# Fitting an antibody Fv to a hydrophobic patch on SigE

The site on SigE, a chaperone protein from Salmonella typhimurium, posed a mixed chemical problem. Leucines, isoleucines and a phenylalanine lay among aspartates and glutamates, so a binder had to cover greasy surface without stranding carboxylates away from water or a polar partner.

Target sequence: MESLLNRLYDALGLDAPEDEPLLIIDDGIQVYFNESDHTLEMCCPFMPLPDDILTLQHFLRLNYTSAVTIGADADNTALVALYRLPQTSTEEEALTGFELFISNVKQLKEHYA

Starting Fv: VH: QVQLVQSGAEVKKPGSSVKVSCKASGGTSILYADNWVRQAPGQGLEWMGGILPILNVKNYAQKFQGRVTITADKSTSTAYMELSSLRSEDTAVYYCARIDLGPSGSYNYMDVWGQGTTVTVSS VL: QSVLTQPPSASGTPGQRVTISCSGSSSNIRSLYFNWYQQLPGTAPKLLIYDNDKRPSGVPDRFSGSKSGTSASLAISGLQSEDEADYYCAARLRGKSVIVFGGGIKLTVL

Backbone model:
Amino acid sequence: MESLLNRLYDALGLDAPEDEPLLIIDDGIQVYFNESDHTLEMCCPFMPLPDDILTLQHFLRLNYTSAVTIGADADNTALVALYRLPQTSTEEEALTGFELFISNVKQLKEHYA
Amino acid sequence: QVQLVQSGAEVKKPGSSVKVSCKASGGTSILYADNWVRQAPGQGLEWMGGILPILNVKNYAQKFQGRVTITADKSTSTAYMELSSLRSEDTAVYYCARIDLGPSGSYNYMDVWGQGTTVTVSS
Amino acid sequence: QSVLTQPPSASGTPGQRVTISCSGSSSNIRSLYFNWYQQLPGTAPKLLIYDNDKRPSGVPDRFSGSKSGTSASLAISGLQSEDEADYYCAARLRGKSVIVFGGGIKLTVL
Repeated sequence: MESLLNRLYDALGLDAPEDEPLLIIDDGIQVYFNESDHTLEMCCPFMPLPDDILTLQHFLRLNYTSAVTIGADADNTALVALYRLPQTSTEEEALTGFELFISNVKQLKEHYA
Repeated sequence: QVQLVQSGAEVKKPGSSVKVSCKASGGTSILYADNWVRQAPGQGLEWMGGILPILNVKNYAQKFQGRVTITADKSTSTAYMELSSLRSEDTAVYYCARIDLGPSGSYNYMDVWGQGTTVTVSS
Repeated sequence: QSVLTQPPSASGTPGQRVTISCSGSSSNIRSLYFNWYQQLPGTAPKLLIYDNDKRPSGVPDRFSGSKSGTSASLAISGLQSEDEADYYCAARLRGKSVIVFGGGIKLTVL
């Protein structure tokens, strides 16, 4: 069975993804994709990682209501937005997730960056 | 609910170009593809190409490669189709149509159509 | 050459059930979500059936679609004079962002 990322790219009318898949959206939004056996992950860095505890706690609490997960990258350089889908998802679910992800990242960048 | 309104009818000479506009209003989706379909008098529907504006991805029917240019201006919610080197057989009604790939739309079909733009190519 | 083939015309009488066919001729039509469009004279096409068998809001349930392999059918039960129109099937080619239409079929209501 073709991976969910390949099916998403086909649904978007794109050639097959490269080894390090990246889609560039307007306003400089960069969506990275990571796949595992079980999931497709969308990831977008949206601001530098804050260094004060109160701001970090704010973003942790924001996860309670956010449609996307907010975390730090592995190198502690940026706040990232994350969204994960099972590899068993449909093309419609992948498209819906992709649009929801972009919309939420735009809101995060507009409000905090 | 999205509505698509196209520019007015045009009369063109052979060898010239035409640029038809398609302005969208009322939609909230950011993930959509705008497509161009023409219909010559007494003939069927013919897909010319489309654009996915959020990624600036364009696809053209092989028949029109090299003569058609499809663009979009997201700030005005307007798509454009330009057909160059016009011939009499390019006389047709040109439609824009939208595929909404977002949560409220549907994958793979054109559910909203513009009113059509008549282009007449005559000397 | 043509990926989707439709007969040029069909006819029926009021109250009848009519079935209109659309045959895929390419191996690239495997997936395959067929859509149907109705075009009344002098008007833009209107979506009638999507994803093989689904109706948009506002389309009467006497319109139904089905798929068998690379072929699709549109059925109209309880035929009415207002159903006289051109009908187009459409599909997306696998592995491409290219949409293809059938040649269209003129339905006459006698």

Nothing was tested at the bench, and every structure and effect on binding was a model's prediction. HC and LC mark the antibody's heavy and light chains, each numbered sequentially, and unprefixed residues belong to SigE. Each step began from the best design so far, the parent.

## 1. HC Ile30 and HC Leu55

The run began with asparagine in place of HC Ile30 and valine in place of HC Leu55. The isoleucine, in CDR-H1, lay against Glu99 and Ile102 and made a backbone hydrogen bond to Glu99. The leucine, in CDR-H2, covered Leu12, Leu23 and Ile25.

The prediction was unfavorable, and the parent stayed. Asparagine only grazed Glu99 and Lys106, valine missed Leu12, and HC Ser29 lost its hydrogen bond to Glu99. Both mutations removed nonpolar surface, so either could have been responsible.

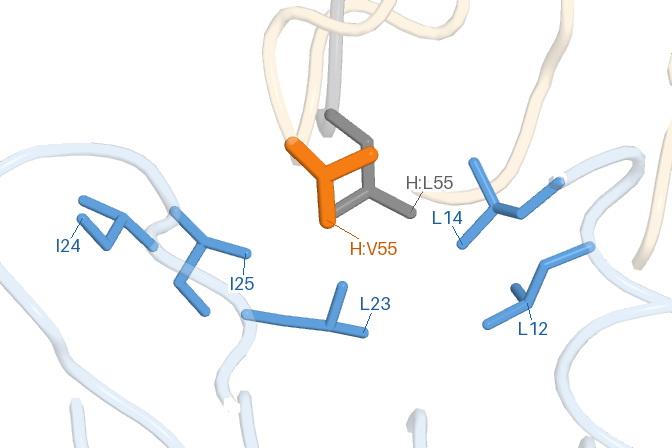
Valine in place of HC Leu55 near Leu12, Leu23 and Ile25, with the old side chain gray, the new one orange and target residues blue. The close-ups each come from a single predicted structure, whose polar contacts are dashed; some don't hold up in repeat predictions, and the text doesn't count them.

## 2. HC Leu55 and LC Arg92

Tryptophan went in place of HC Leu55, on that same hydrophobic patch, and aspartate in place of LC Arg92. This CDR-L3 arginine touched Ala11 and held Asp10 by a salt bridge and a hydrogen bond to its backbone.

The pair rendered the modelled binder far less sticky and was dropped. No reliable pose emerged. The indole may have been too bulky, or the new carboxylate may have repelled Asp10.

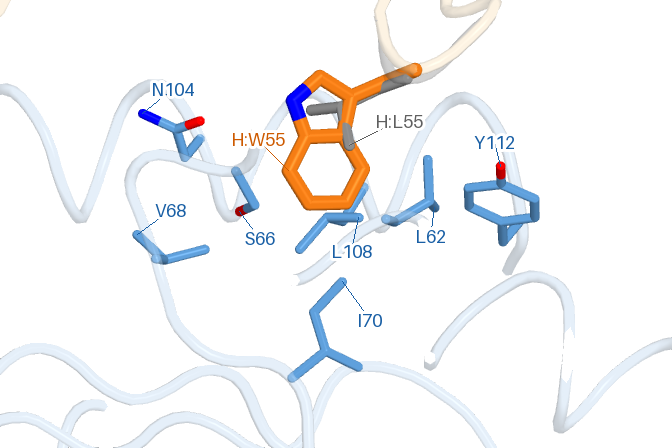
Tryptophan in place of HC Leu55, with the parent overlaid on the new pose near Leu62, Val68 and Leu108.

## 3. HC Ile30, HC Pro103 and HC Tyr107

This step put arginine in place of HC Ile30, glutamine in place of HC Pro103 and arginine in place of HC Tyr107. The isoleucine met Glu99 and Ile102. In CDR-H3, the proline rested on Thr96 and Glu99, and the tyrosine on Ala11, Glu91 and Leu95.

Computationally, the variant bound far worse than the parent and was discarded. Its placement was too uncertain to assign contacts. Positive charge near these glutamates apparently could not substitute for nonpolar packing.

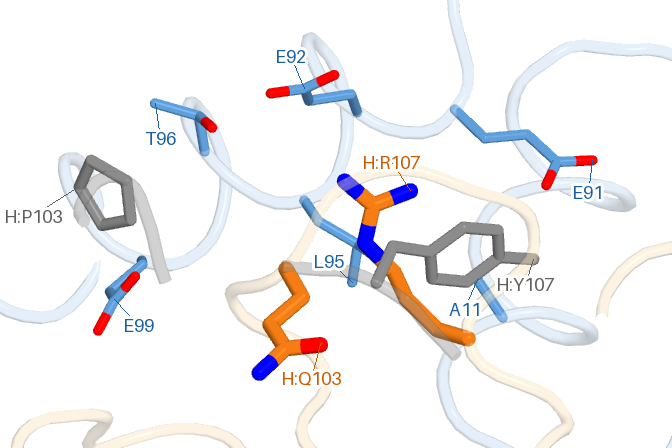
Arginine in place of HC Tyr107 and glutamine in place of HC Pro103, near Glu91, Leu95 and Glu99.

## 4. HC Ser29

Tyrosine was tried in place of HC Ser29, a CDR-H1 residue that hydrogen-bonded to Glu99.

The predicted interaction was probably weaker than the parent's, so serine stayed. Tyrosine merely brushed Glu99, and the binder shifted, taking HC Leu52 off Leu12 and HC Tyr107 off Ala11. A hydroxyl on so long a side chain presumably could not reproduce serine's hydrogen bond.

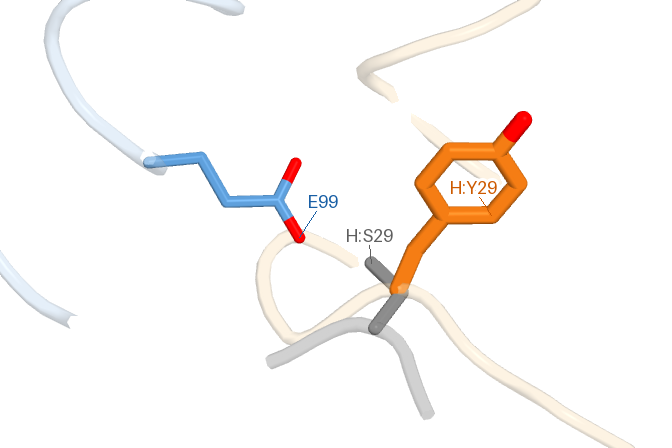
Tyrosine in place of HC Ser29, beside Glu99.

## 5. HC Ile30 and HC Leu55

Next came tyrosine in place of HC Ile30, over Glu99 and Ile102, and asparagine in place of HC Leu55, over Leu12, Leu23 and Ile25.

In short, much worse binding was expected, and neither was kept. The model found no dependable arrangement. An amide among aliphatic side chains would lose water without gaining partners, and the aromatic ring may have fitted poorly too.

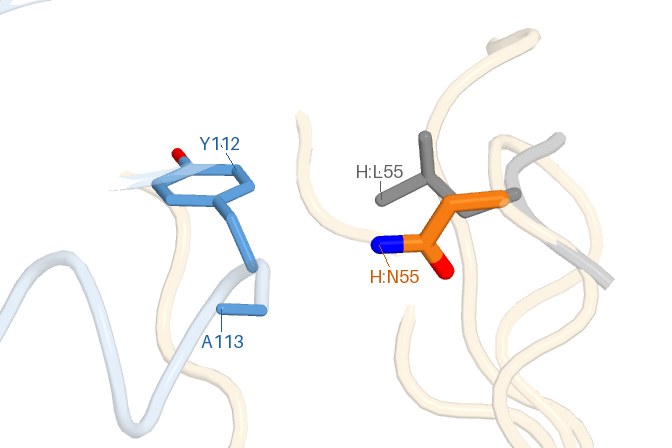
Asparagine in place of HC Leu55, with the parent overlaid on the new pose near Tyr112 and Ala113.

## 6. HC Leu101

Phenylalanine went in place of HC Leu101, which leaned on Leu95 from CDR-H3.

The predicted effect was slightly favorable, and this design became the parent. The ring kept the Leu95 contact, while HC Leu31 gave up its own. A broader side chain may have covered this part of the helix better, though the contacts did not clearly explain the gain.

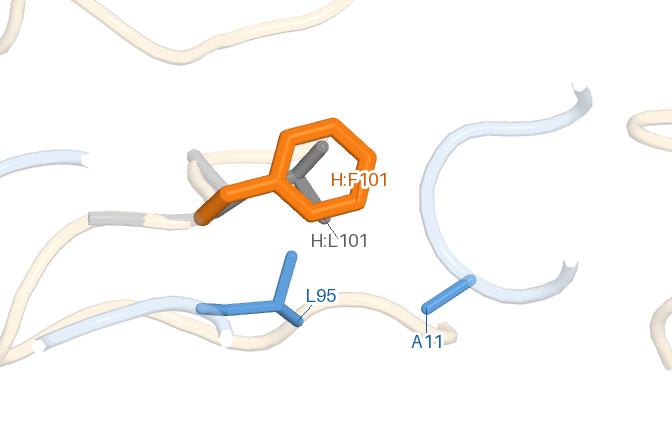
Phenylalanine in place of HC Leu101, beside Ala11 and Leu95.

## 7. HC Val57, LC Arg30 and LC Ser31

The mutations were lysine in place of HC Val57, glycine in place of LC Arg30 and aspartate in place of LC Ser31. The CDR-H2 valine touched Leu14. In CDR-L1, the arginine lay against Asp10 and Ala11 and formed salt bridges with Asp10 and Glu91, while the serine skimmed Glu91.

Together they made the binder less sticky in the model and were set aside. Lysine still reached Leu14, but neither LC position held a contact, and LC Arg92 lost its hydrogen bonds to the backbone of Asp10 and Ala11. Making CDR-L1 more negative beside target acids was one plausible cost.

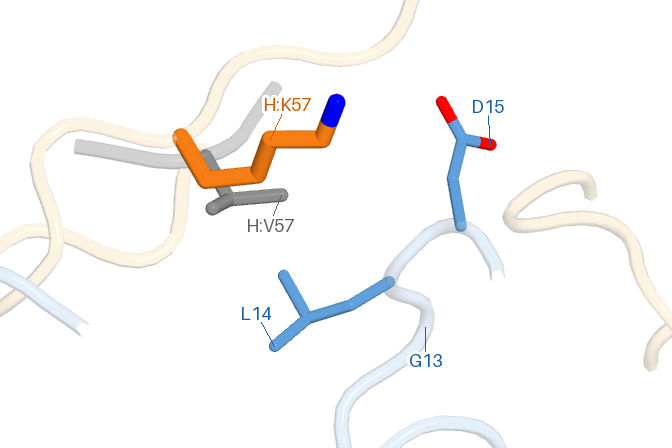
Lysine in place of HC Val57, near Gly13, Leu14 and Asp15.

## 8. HC Pro53, HC Ile54 and HC Leu55

CDR-H2 received serine in place of HC Pro53, leucine in place of HC Ile54 and isoleucine in place of HC Leu55. The old proline grazed Asp26, the isoleucine met Ile25 and Ile102, and the leucine covered Leu23 and Ile25.

Computed binding compared unfavorably with the parent's, and the loop was left as it was. Serine made no lasting contact, and HC Leu54 kept both partners. HC Ile55 retained Ile25 but traded Leu23 for Leu12, Leu14 and Phe98. Touching more residues did not help, perhaps because altered branching or the missing proline disturbed the loop's fit.

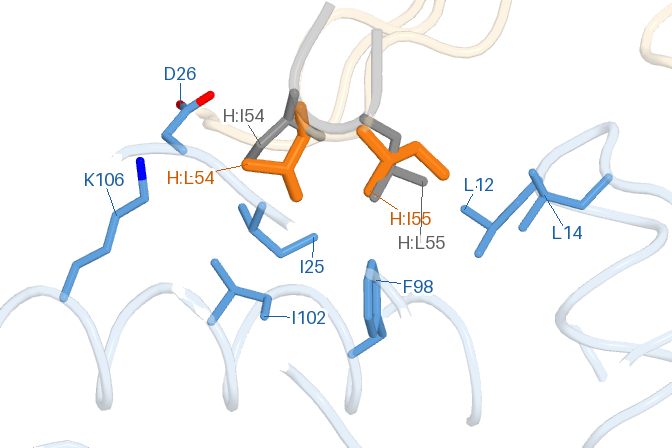
Isoleucine in place of HC Leu55 and leucine in place of HC Ile54, near Leu12, Ile25, Phe98 and Ile102.

## 9. HC Ser104, LC Arg30 and LC Ser97

Glycine went in place of both HC Ser104 and LC Arg30, and alanine in place of LC Ser97. The HC serine had no stable partner, the arginine bridged Asp10 and Glu91, and the LC serine touched Gly13 from CDR-L3.

The predicted interaction roughly matched that of the parent, which was retained. Alanine stayed on Gly13, and HC Gly104 brushed Glu92. The arginine's salt bridges vanished, as did the backbone hydrogen bond between HC Leu31 and Glu99. Those bridges may have been worth little, as is common near solvent, suggesting that their loss alone did not explain step 7.

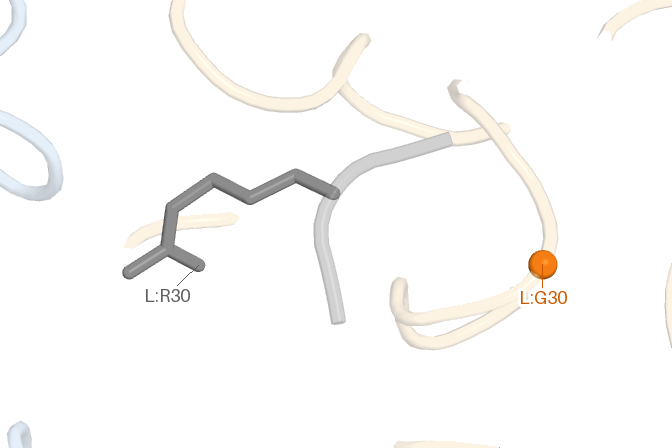
Glycine in place of LC Arg30, with the parent overlaid on the new pose and no target residue near enough to draw.

## 10. HC Ile30

Serine was put in place of HC Ile30, which in this parent lay across Glu99, Ile102 and Ser103.

Put briefly, the model expected worse binding, and isoleucine stayed. Serine made only glancing contact with Glu99 and Lys106, and both it and HC Leu31 lacked the former backbone hydrogen bonds to Glu99. This lone mutation suggested that aliphatic packing seated CDR-H1 on the helix, consistent with the asparagine, arginine and tyrosine variants.

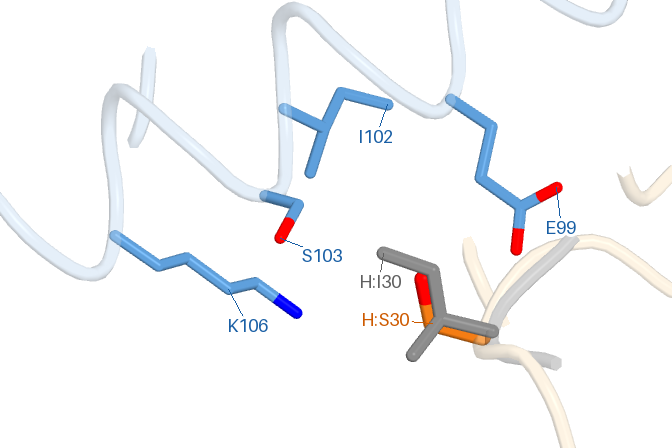
Serine in place of HC Ile30, near Glu99, Ile102, Ser103 and Lys106.

## 11. HC Tyr107, LC Arg30 and LC Gly95

This step combined leucine in place of HC Tyr107, methionine in place of LC Arg30 and serine in place of LC Gly95. The tyrosine contacted Ala11 and Leu95 and hydrogen-bonded to Glu91. The arginine paired with Asp10 and Glu91, and the CDR-L3 glycine made a backbone hydrogen bond to Asp10.

The computed result was unfavorable, leaving the parent unchanged. The binder shifted, leucine settled on Ala11 and Leu12, and both LC positions disengaged. Given step 9, losing the tyrosine or glycine seemed likelier to matter than losing the arginine.

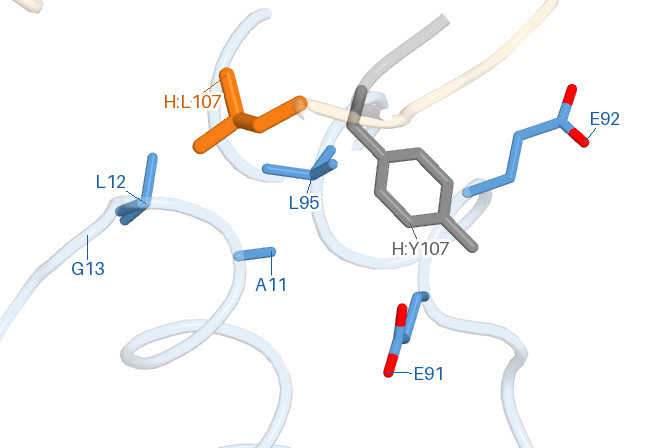
Leucine in place of HC Tyr107, near Ala11, Leu12, Glu91 and Leu95.

## 12. HC Pro103, HC Ser104 and HC Tyr109

CDR-H3 took glycine in place of each of HC Pro103, HC Ser104 and HC Tyr109. Only the proline had a steady contact, with Thr96.

These mutations rendered the modelled binder stickier, and all were carried forward. HC Gly103 just skimmed Thr96 and Glu99. Elsewhere, HC Leu55 gained Leu14 and LC Lys54 formed a salt bridge with Glu92, while HC Tyr107 lost its hydrogen bond to Glu91. The benefit was probably indirect, with a slimmer, more pliable loop letting its neighbors settle.

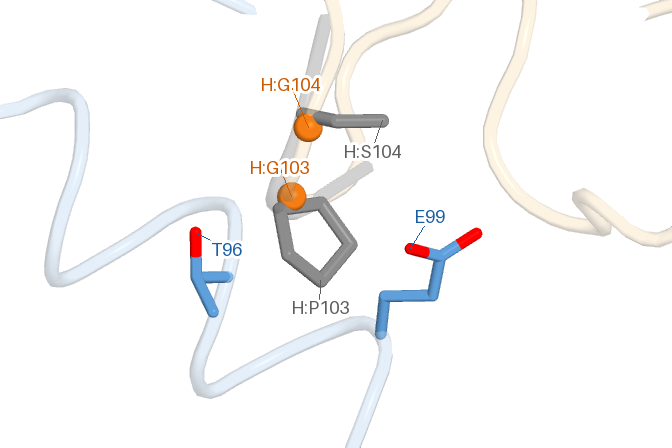
Glycine in place of HC Pro103 and HC Ser104, near Thr96 and Glu99.

## 13. HC Leu31 and HC Ile54

Histidine went in place of HC Leu31 and tryptophan in place of HC Ile54. The CDR-H1 leucine nestled against Leu12, Phe98 and Glu99, with a backbone hydrogen bond to the glutamate. The isoleucine spanned Ile25 and Ile102.

Computationally, this binder fared far worse than the parent and was dropped. It could not be placed with confidence. A polar ring and a bulky one were probably hard to accommodate where aliphatic side chains had fitted.

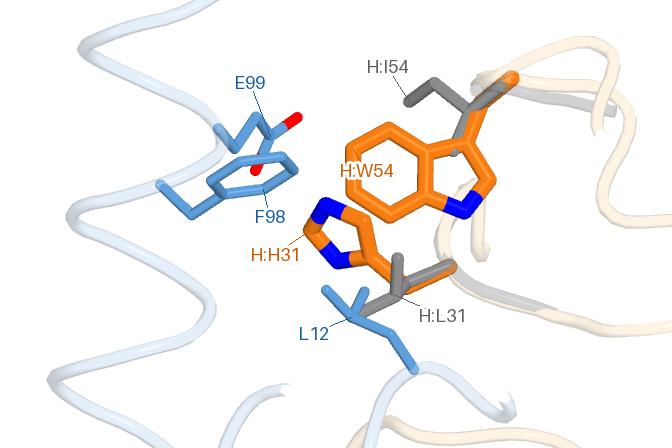
Tryptophan in place of HC Ile54 and histidine in place of HC Leu31, with the parent overlaid on the new pose near Leu12, Phe98 and Glu99.

## 14. HC Val57 and HC Asn108

Isoleucine was tried in place of HC Val57, which touched Leu14, with serine in place of HC Asn108, a CDR-H3 residue lacking a steady target contact.

The predicted interaction was stronger than the parent's, and both were kept. Isoleucine remained on Leu14, serine found no partner, and the salt bridge from LC Lys54 to Glu92 disappeared. The extra carbon may have improved packing, but an effect of serine on CDR-H3 could not be excluded.

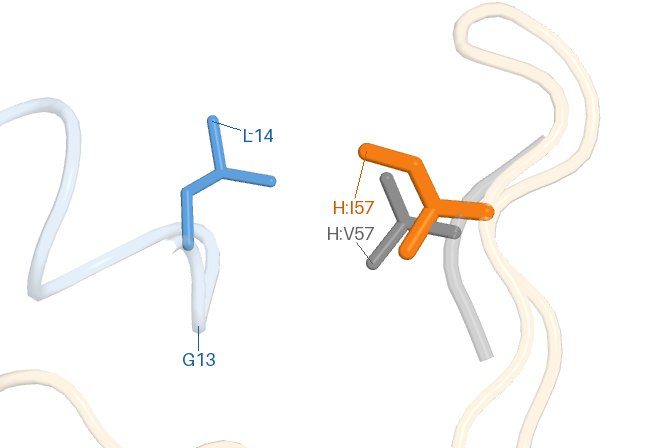
Isoleucine in place of HC Val57, beside Gly13 and Leu14.

## What the predictions favored

Step 14 gave the best design, predicted to bind far better than the starting Fv. Its new residues were HC Ile57, HC Phe101, HC Gly103, HC Gly104, HC Ser108 and HC Gly109.

Final Fv: VH: QVQLVQSGAEVKKPGSSVKVSCKASGGTSILYADNWVRQAPGQGLEWMGGILPILNIKNYAQKFQGRVTITADKSTSTAYMELSSLRSEDTAVYYCARIDFGGGGSYSGMDVWGQGTTVTVSS VL: QSVLTQPPSASGTPGQRVTISCSGSSSNIRSLYFNWYQQLPGTAPKLLIYDNDKRPSGVPDRFSGSKSGTSASLAISGLQSEDEADYYCAARLRGKSVIVFGGGIKLTVL

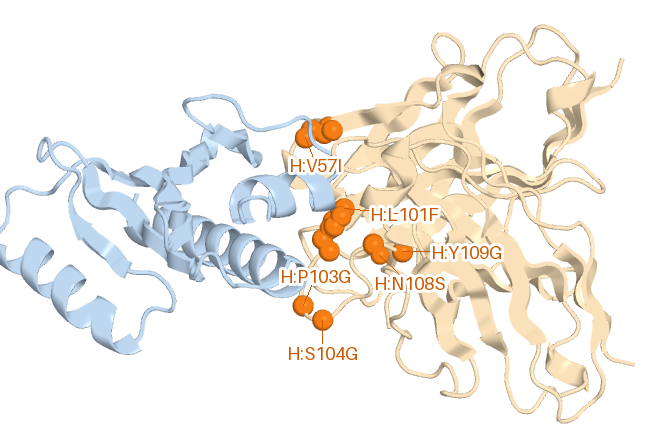
The final complex, with SigE pale blue, the binder pale orange and side chains that differ from the start as orange spheres.

The predictions favored medium-sized aliphatic side chains over the hydrophobic center: HC Ile30 on Ile102, HC Leu31 on Leu12 and Phe98, HC Ile54 and HC Leu55 on the strand bearing Ile25, and HC Ile57 on Leu14. Aromatic rings suited Leu95, which HC Phe101 and HC Tyr107 covered from a glycine-rich CDR-H3.

Among the acids, the preferred design supplied well-placed polar partners. HC Ser29 and the CDR-H1 backbone engaged Glu99, and framework HC Lys74 paired with Asp26. LC Tyr33 hydrogen-bonded to Glu91, while LC Arg92, LC Arg94 and LC Gly95 held Asp10.

The model disfavored designs that put polar or bulky residues in the aliphatic positions, replaced HC Tyr107, or added carboxylates near Asp10 and Glu91. Most of that evidence came from combined mutations. The most direct guidance was to keep an aliphatic side chain at HC position 30, probably a small hydrogen-bond donor at HC position 29 and, by a slight margin, phenylalanine at HC position 101.